Reshaping a Nanobody Against the RelE Toxin of Methanosarcina

The target is the addiction module toxin RelE from Methanosarcina, possibly a single domain of it. RelE proteins are the toxin halves of toxin-antitoxin pairs. The binder is a nanobody, a single antibody domain that grips mainly through three loops, CDR1, CDR2 and CDR3. Every structure and every outcome described here is computed; none has been measured in a laboratory.

Target sequence: MTDAYDLIFSDAFISSVKRIQKKDKKLYDSIKHKASEIVNNPYRYKNLRYDMSGLSRVHIGHFVLSFSIDEDTKTVTFEDFEHHDNAY

Starting binder sequence: QVQLVESGGGLVQAGGSLRLSCAASGFTGPIYQMAWYRQAPGKEREWVAAIRVSTGTTRYADSVKGRFTISRDNAKNTVYLQMNSLKPEDTAVYYCNVIGKGPGGDVDFYWGQGTQVTVSA

Folding the sequences together gives this model.
């Protein structure tokens, strides 16, 4: 069974979640689960943008997971995971 | 269970070459990216190179461009790092990183045990 969309994590995203993995296992697990949900059903998320950067955002606790969906390449790119105060 | 087995590290003089390998097994879903990171004593782990599994597209940190080459064996889940023109500042533990779906079905970040690379002046 092949996923329809490819998945990219930016270097910034990977660095952030690696620090979180050491600090907060429950938050880390939530990030992984949400990323999996997005890549498995990207069409629910591709038109839900709320800024001019072209990024989609979802909240996990006090943090914001920022991502984009490229329809031409069928790719979800996870760009950032940062505290709400730093994400906007 | 996911397993990453790294090899190819060692001691080499400046200007020399090494080839690192990382064999990945135990994935039950797609592998998206394979990468190398490194960590020098007293420093944070830093990204070195990555290869996108679907396209074969490669990316490199500025500090290694033109000297290091990442590649993958299409027949198996093994990623390589050819390191040429090595410098003392390349001394570090090199870690394999694989992003993919493991036995639980969620995307995760898997890390190898690391292999030491030491470049003497």
């Amino acid at each position: 069974m092949t996923d329809a969309y490819d998945l990219i994590f930016s270097d910034a995203f990977i660095s952030s979640v690696k620090r979180i993995q050491k600090k907060d296992k429950k938050l880390y697990d939530s990030i992984k689960h949400k990323a999996s949900e997005i890549v498995n059903n990207p069409y629910r998320y591709k038109n839900l943008r709320y800024d001019m950067s072209g990024l989609s955002r979802v909240h996990i606790g006090h943090f914001v997971l920022s991502f984009s969906i490229d329809e031409d390449t069928k790719t979800v790119t996870f760009e950032d995971f940062e505290h709400h105060d730093n994400a906007y | 269970q996911v397993q990453l087995v790294e090899s190819g590290g060692g001691l080499v003089q400046a200007g020399g070459s090494l080839r690192l390998s990382c064999a990945a097994s135990g994935f039950t879903g797609p592998i998206y990216q394979m990468a190398w990171y490194r960590q020098a004593p007293g420093k944070e782990r830093e990204w070195v190179a990555a290869i996108r599994v679907s396209t074969g597209t490669t990316r490199y940190a500025d500090s290694v461009k033109g000297r290091f080459t990442i590649s993958r064996d299409n027949a198996k889940n093994t990623v390589y790092l050819q390191m040429n023109s090595l410098k003392p500042e390349d001394t570090a533990v090199y870690y394999c990183n694989v992003i993919g779906k493991g036995p639980g079905g969620d995307v995760d970040f898997y890390w190898g045990q690391g292999t030491q690379v030491t470049v003497s002046a």

Residues are numbered sequentially along each chain, not by an antibody scheme. In the starting model, the binder lies across a strand of the target (Asp6 to Phe9) and the neighboring helices. From CDR1, binder Tyr32 rests on target Asp6 and Leu7. From CDR2, Arg52 forms a salt bridge with target Asp6, and Ser54 hydrogen-bonds to the same acid. CDR3 contributes most: Ile99 and Val107 lie against target Phe9, Asp108 pairs with target Lys32, and Phe109 fills a greasy patch made of target Phe9, Phe13, Ile14, Val17 and Tyr28. In the framework, binder Arg45 sits close to target Lys18, a pairing of like charges.

Each round makes one or two substitutions in the best design so far, the incumbent, and compares the result with it. It is worth guessing each outcome before reading on.

The first round tests Tyr32Trp + Asp106Glu, in CDR1 and CDR3. With this pair, the binder is expected to bind more tightly than the starting design. Asp106 had only grazed target His33 and Ser36; Glu106 packs against both and hydrogen-bonds to His33. Trp32 keeps the contact with target Leu7 but gives up Asp6. The longer acid probably reaches His33 better, though the two changes were not tested apart. Both are carried forward.

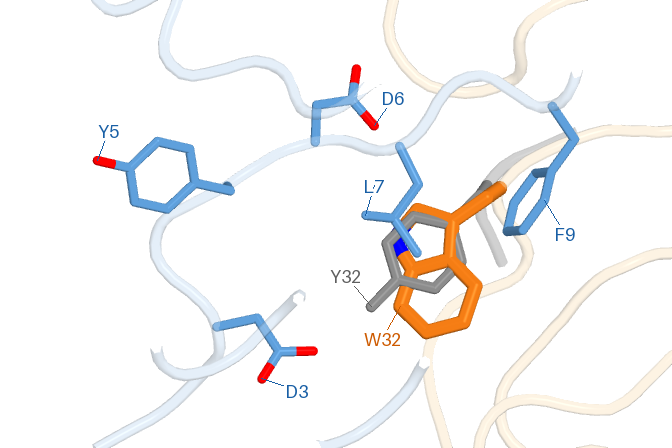
Close-up of Tyr32Trp, with the old side chain gray, the new one orange, and target residues Asp3, Tyr5, Asp6, Leu7 and Phe9 blue. These views use one predicted model apiece and draw its polar contacts as dashes; the text goes by what most predictions agree on, which may be fewer bonds.

The next round tries Arg59Lys + Phe109Trp. Computationally, the binder carrying both binds comparably to the incumbent. Arg59, in CDR2, had barely met target Phe9, and Lys59 finds no steady partner. Trp109 keeps Phe109's neighbors Phe9, Phe13, Val17 and Tyr28 and adds target Ile31 and Lys32. The larger ring apparently fits this greasy patch, but the extra contact brings no predicted gain. The incumbent stays.

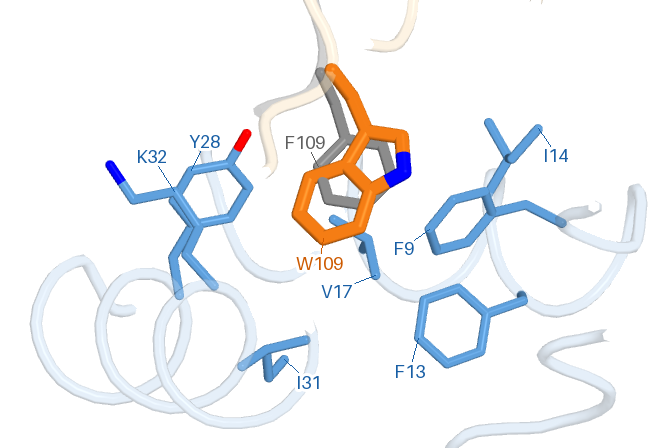
Close-up of Phe109Trp (old gray, new orange) with target residues Phe9, Phe13, Ile14, Val17, Tyr28, Ile31 and Lys32 in blue.

Now come Glu106Asp + Phe109Tyr, both in CDR3. Our calculations indicate that this pair strongly disfavors complex formation with the target. The incumbent's Glu106 holds target His33, and its Phe109 sits among target Phe9, Phe13, Val17 and Tyr28. For the variant, the model settles on no dependable arrangement, so there are no new contacts to interpret. A hydroxyl placed in a greasy patch may be part of the cost, but the shorter acid could be too. The incumbent stays.

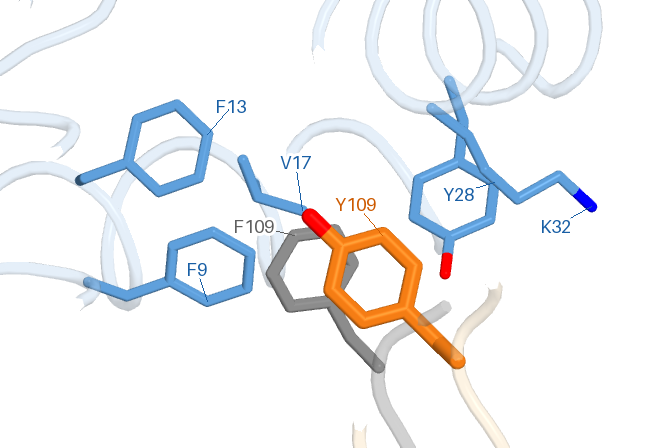
Close-up of Phe109Tyr (old gray, new orange) with target residues Phe9, Phe13, Val17, Tyr28 and Lys32 in blue.

A single CDR3 substitution follows: Ile99Arg. In silico, the variant's affinity declines sharply relative to the incumbent. Ile99 packs against target Phe9 and Ile14, two hydrophobic side chains. With arginine there, the predicted interface can no longer be placed with confidence. The likely reason is that a charged group is poorly suited to greasy neighbors. The incumbent stays.

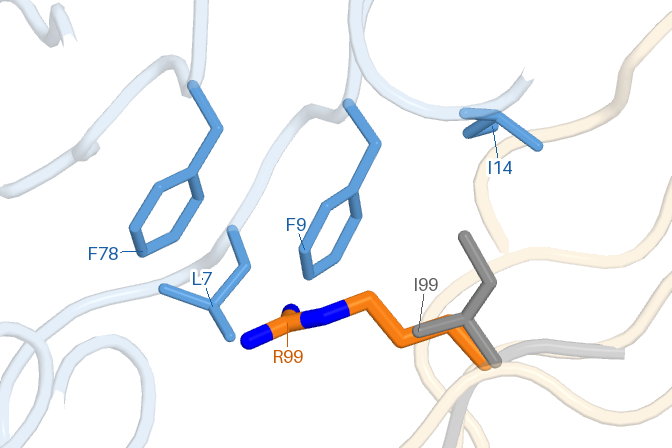
Close-up of Ile99Arg, laid onto the earlier design's pose (old gray, new orange), with target residues Leu7, Phe9, Ile14 and Phe78 in blue.

Next is Asn97Ile + Val107Trp, again in CDR3. With these substitutions, the binder is expected to bind less tightly. Asn97 had only brushed target Ile14, and Ile97 makes no steady contact. Trp107 still covers target Phe9 and Ala35 and adds Lys32, yet Glu106 loses its contacts with target His33 and Ser36. The bulky ring may crowd its neighbor, but the paired change at 97 leaves the blame unassigned. The incumbent stays.

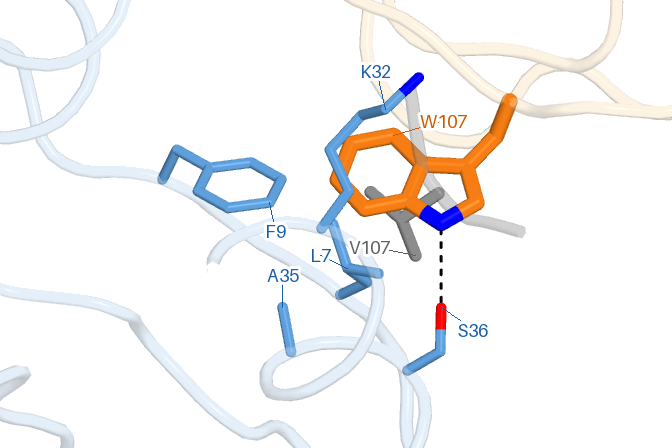
Close-up of Val107Trp (old gray, new orange) with target residues Leu7, Phe9, Lys32, Ala35 and Ser36 in blue.

The following round changes CDR2 alone, with Arg52Leu. Computationally, this binder binds comparably to the incumbent. Arg52 forms a salt bridge with target Asp6, hydrogen-bonds to target Thr75 and packs on target Ile8; Leu52 keeps only the last of these. Meanwhile, binder Gln33 gains a hydrogen bond to the backbone of target Phe9. The retained hydrophobic contact may offset the lost polar ones. The incumbent stays.

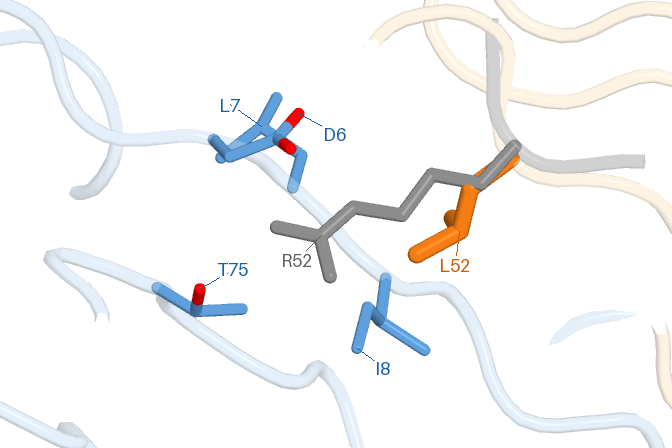
Close-up of Arg52Leu (old gray, new orange) with target residues Asp6, Leu7, Ile8 and Thr75 in blue.

Lys101Trp places a large aromatic ring in CDR3. Our calculations indicate that it strongly disfavors complex formation with the target. Lys101 has no steady partner in the incumbent, while Trp101 lies against target Ala4. That new contact comes with a shifted pose: binder Trp47 leaves target Asp11, Ile99 leaves Ile14, and Glu106 leaves Ser36. The ring's bulk probably pushes the binder out of its earlier position. The incumbent stays.

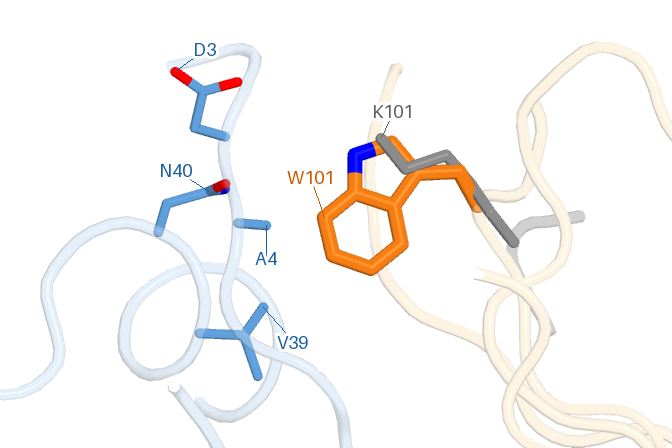
Close-up of Lys101Trp (old gray, new orange) with target residues Asp3, Ala4, Val39 and Asn40 in blue.

Arg52Trp + Asp108Ser alters two charged residues at once. In silico, the variant's affinity falls far below the incumbent's. Before the change, Arg52 pairs with target Asp6, while Asp108 forms a salt bridge with target Lys32 and hydrogen-bonds to target Tyr28. Afterward, neither new side chain has a reliable position. Serine cannot supply the negative charge that faced Lys32, a plausible part of the loss, though the two changes are not separated. The incumbent stays.

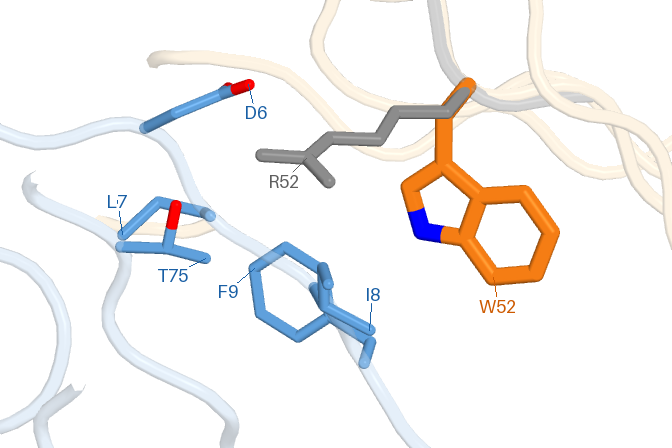
Close-up of Arg52Trp, laid onto the earlier design's pose (old gray, new orange), with target residues Asp6, Leu7, Ile8, Phe9 and Thr75 in blue.

Trp32Met + Phe109Tyr joins a CDR1 change to a CDR3 change. With this pair, the binder is expected to bind far less tightly. Trp32 had packed on target Leu7, and Phe109 on target Phe9, Phe13, Val17 and Tyr28; the variant yields no trustworthy pose. Tyrosine at 109 again accompanies a steep predicted loss, and again it has a partner, so its own share remains unknown. The incumbent stays.

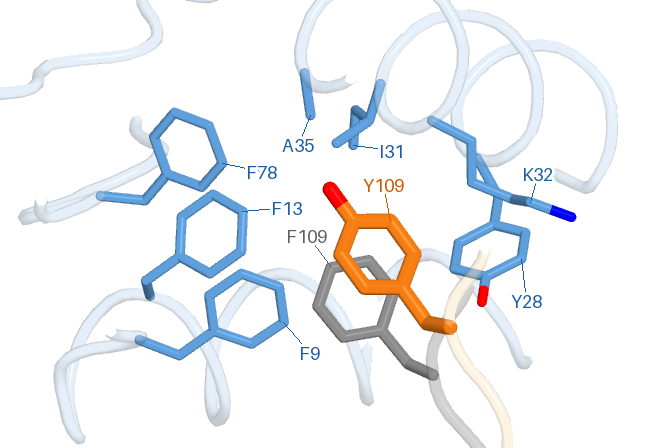
Close-up of Phe109Tyr (old gray, new orange) with target residues Phe9, Phe13, Tyr28, Ile31, Lys32, Ala35 and Phe78 in blue.

Arg52Phe + Asp108Tyr revisits the two charged positions. Computationally, the binder carrying both binds very unfavorably compared with the incumbent. The salt bridges from Arg52 to target Asp6 and from Asp108 to target Lys32 have no counterpart that can be read, because the predicted arrangement is uncertain. Both replacements are uncharged, which may explain the loss, but the pair cannot say which matters more. The incumbent stays.

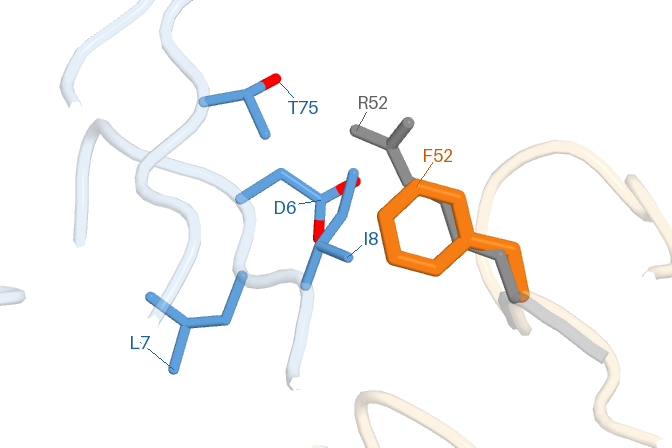
Close-up of Arg52Phe, laid onto the earlier design's pose (old gray, new orange), with target residues Asp6, Leu7, Ile8 and Thr75 in blue.

Asp108Asn tests position 108 by itself, with a side chain of nearly the same size. Our calculations indicate that it strongly disfavors complex formation with the target. Asn108 still hydrogen-bonds to target Lys32, but the salt bridge is gone, as is the hydrogen bond to target Tyr28. Nearby, Glu106 lets go of target His33 and Ser36. Since size hardly changes, the missing negative charge is the likeliest cause. The incumbent stays.

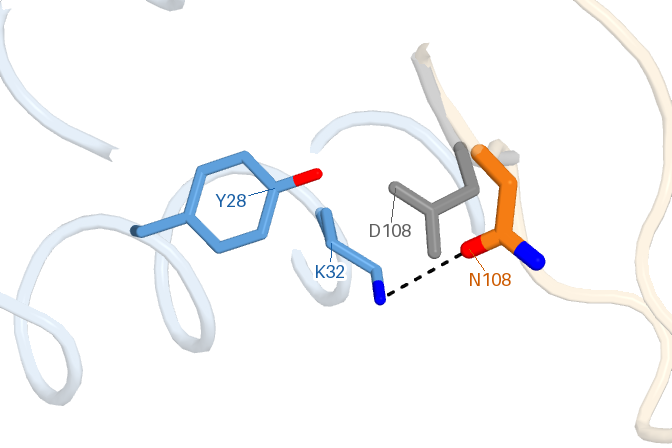
Close-up of Asp108Asn (old gray, new orange) with target residues Tyr28 and Lys32 in blue.

Gln33Trp + Arg52Phe puts aromatic rings in both CDR1 and CDR2. In silico, the variant's affinity drops far below the incumbent's. Gln33 had only grazed target Phe9 and Ile14, whereas Arg52 was bound to target Asp6 and Thr75. The variant's pose is too uncertain to show what replaces them. Two bulky rings may be hard to fit here, but neither was tried alone. The incumbent stays.

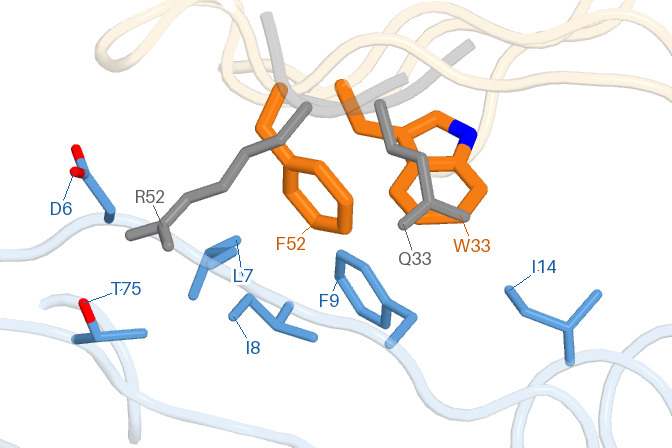
Close-up of Gln33Trp and Arg52Phe (old gray, new orange) with target residues Asp6, Leu7, Ile8, Phe9, Ile14 and Thr75 in blue.

Next comes Trp32Val + Lys101Arg. With these substitutions, the binder is expected to bind far less tightly. Val32 loses the contact with target Leu7, while Arg101 gains a hydrogen bond to target Asn40. The pose shifts, and binder Ile99 leaves target Ile14, Val107 leaves Ala35, and Arg52 leaves Thr75. The smaller side chain at 32 covers less of the target, but the contacts do not fully explain so large a drop. The incumbent stays.

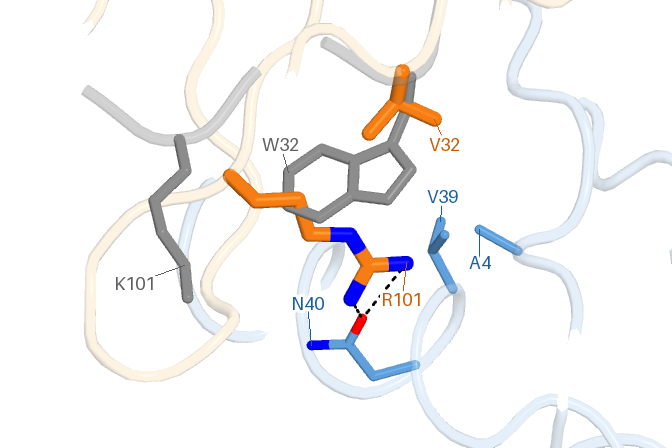
Close-up of Trp32Val and Lys101Arg, with the old binder (gray) laid onto the new pose (orange) and target residues Ala4, Val39 and Asn40 in blue.

Arg59Ile + Phe109Ile replaces a charged residue and an aromatic one with the same aliphatic side chain. Computationally, this binder binds comparably to the incumbent. Ile59 has no steady contact. Ile109 keeps only target Phe9 from the greasy patch, although its backbone now hydrogen-bonds to target Gln21 and Tyr28. Elsewhere, Val107 trades target Ala35 for Leu7. Isoleucine is still hydrophobic, which may be why the patch tolerates it. The incumbent stays.

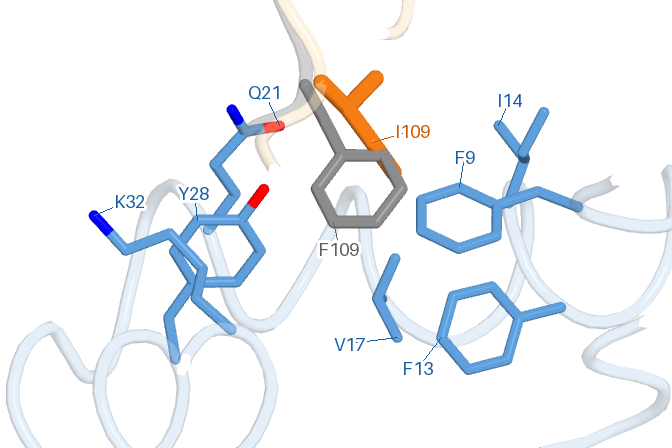
Close-up of Phe109Ile (old gray, new orange) with target residues Phe9, Phe13, Ile14, Val17, Gln21, Tyr28 and Lys32 in blue.

Trp32Ile + Arg59Lys returns to CDR1 and CDR2. Our calculations indicate that this pair favors complex formation with the target. The pose shifts, and Ile32 now barely grazes target Asp3. Lys59, however, forms a salt bridge with target Asp6, hydrogen-bonds to the backbone of target Thr73 and packs on that residue. Binder Gln33 and Tyr37 gain hydrogen bonds to the backbones of target Leu7 and Phe9. The new charge pairing probably helps, but Lys59 found no partner in its earlier pose, so the credit stays shared. Both changes join the incumbent.

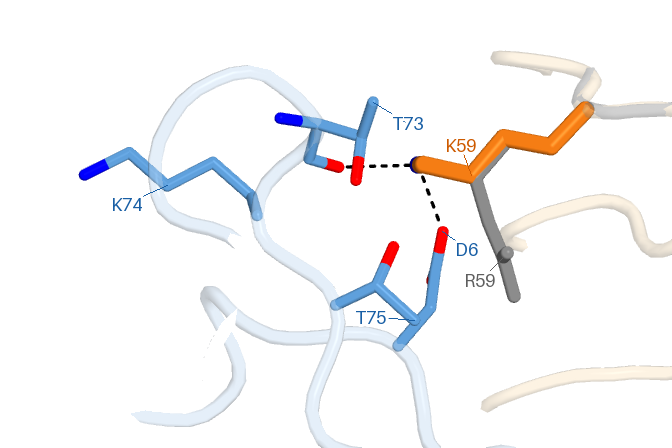
Close-up of Arg59Lys, with the old binder (gray) laid onto the new pose (orange) and target residues Asp6, Thr73, Lys74 and Thr75 in blue.

Ile99Gln + Gly105Arg works within CDR3 of the new incumbent. In silico, the variant's affinity declines steeply. Ile99 now packs on target Leu7 and Phe9, and the backbone of Gly105 hydrogen-bonds to target Ser36. With both replaced, no convincing pose emerges. Polar glutamine is a poor match for greasy neighbors, though the arginine at 105 may share the blame. The incumbent stays.

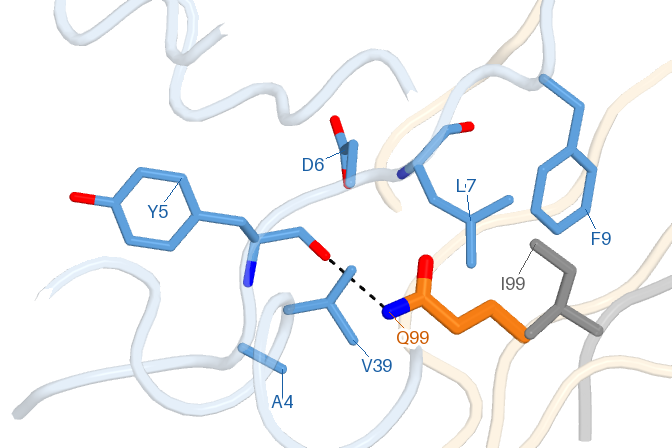
Close-up of Ile99Gln (old gray, new orange) with target residues Ala4, Tyr5, Asp6, Leu7, Phe9 and Val39 in blue.

Val107Leu enlarges one CDR3 side chain slightly. With this substitution, the binder is expected to bind more tightly. Leu107 keeps the backbone-to-backbone hydrogen bond with target Lys32 and the packing on target Ala35 and Ser36, and it adds target Val39. Phe109 gives up its contact with Lys32, while Arg45 gains target Ile14. The slightly longer aliphatic chain probably covers more hydrophobic surface. Leu107 is carried forward.

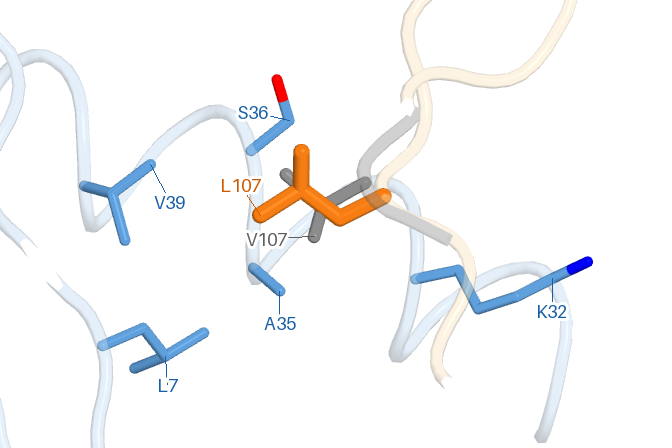
Close-up of Val107Leu (old gray, new orange) with target residues Leu7, Lys32, Ala35, Ser36 and Val39 in blue.

Gln33Leu swaps a polar CDR1 side chain for a greasy one of similar size. Computationally, this binder binds comparably to the incumbent. Gln33 hydrogen-bonds to the backbone of target Leu7; Leu33 instead packs on target Asp6, and binder Arg52 loses its hydrogen bond to the backbone of target Ala4. The contacts do not show what balances these losses. The incumbent stays.

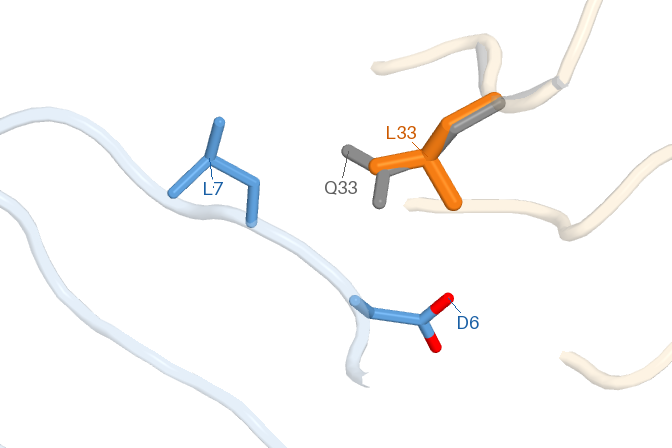
Close-up of Gln33Leu (old gray, new orange) with target residues Asp6 and Leu7 in blue.

The best design overall is therefore the one that entered this last comparison. It differs from the start by Tyr32Ile, Arg59Lys, Asp106Glu and Val107Leu, and it is predicted to bind far more tightly than the start.

Final binder sequence: QVQLVESGGGLVQAGGSLRLSCAASGFTGPIIQMAWYRQAPGKEREWVAAIRVSTGTTKYADSVKGRFTISRDNAKNTVYLQMNSLKPEDTAVYYCNVIGKGPGGELDFYWGQGTQVTVSA

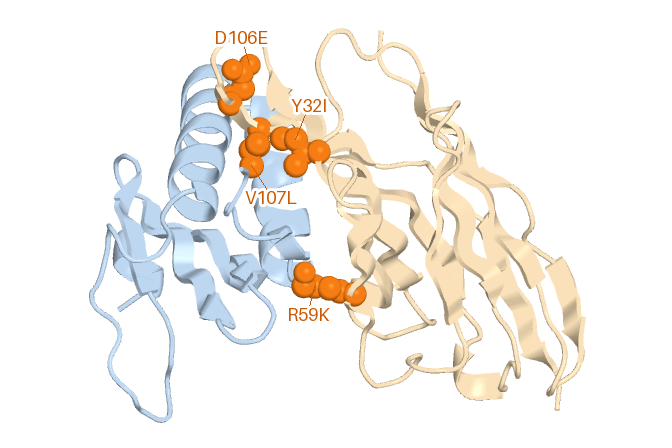
The whole final complex, with the target pale blue, the binder pale orange, and the side chains that differ from the start shown as orange spheres.

What does this target want from a binder? The predictions favor a CDR3 that combines greasy side chains with well-placed acids. Position 108 gives the clearest lesson: keep aspartate opposite target Lys32, because even the closely matched asparagine is predicted to cost a great deal. Position 99 should stay hydrophobic against target Leu7 and Phe9; arginine alone is predicted to be very harmful, and glutamine fared badly alongside another change. At 107, leucine is favored over valine, while tryptophan did worse in a pair. At 106, glutamate appears in the best design and can reach target His33 and Lys32, but its own effect was never isolated.

Position 109 accepts phenylalanine and, in pairs, tryptophan or isoleucine at little predicted cost; tyrosine is best avoided, with the caution that it always had a partner. Position 101 is better left as lysine: tryptophan alone is predicted to be very damaging, and arginine fared badly in a pair.

Around target Asp6, the binder benefits from positive charge, but no single contact looks indispensable. Lysine at 59 can pair with that acid when the pose allows it, whereas leucine at 52 is predicted to be tolerated despite losing its salt bridge. Large aromatic rings at 52 appeared only in failing pairs, so they are a risk rather than a proven fault. Position 33 tolerates glutamine or leucine. Position 32 remains unsettled, since each of its changes came with another. Overall, the predictions favor matching target Lys32 with an acid, Asp6 with a base, and the greasy surface around Phe9 with hydrophobic side chains, while avoiding bulk or charge that disturbs the pose.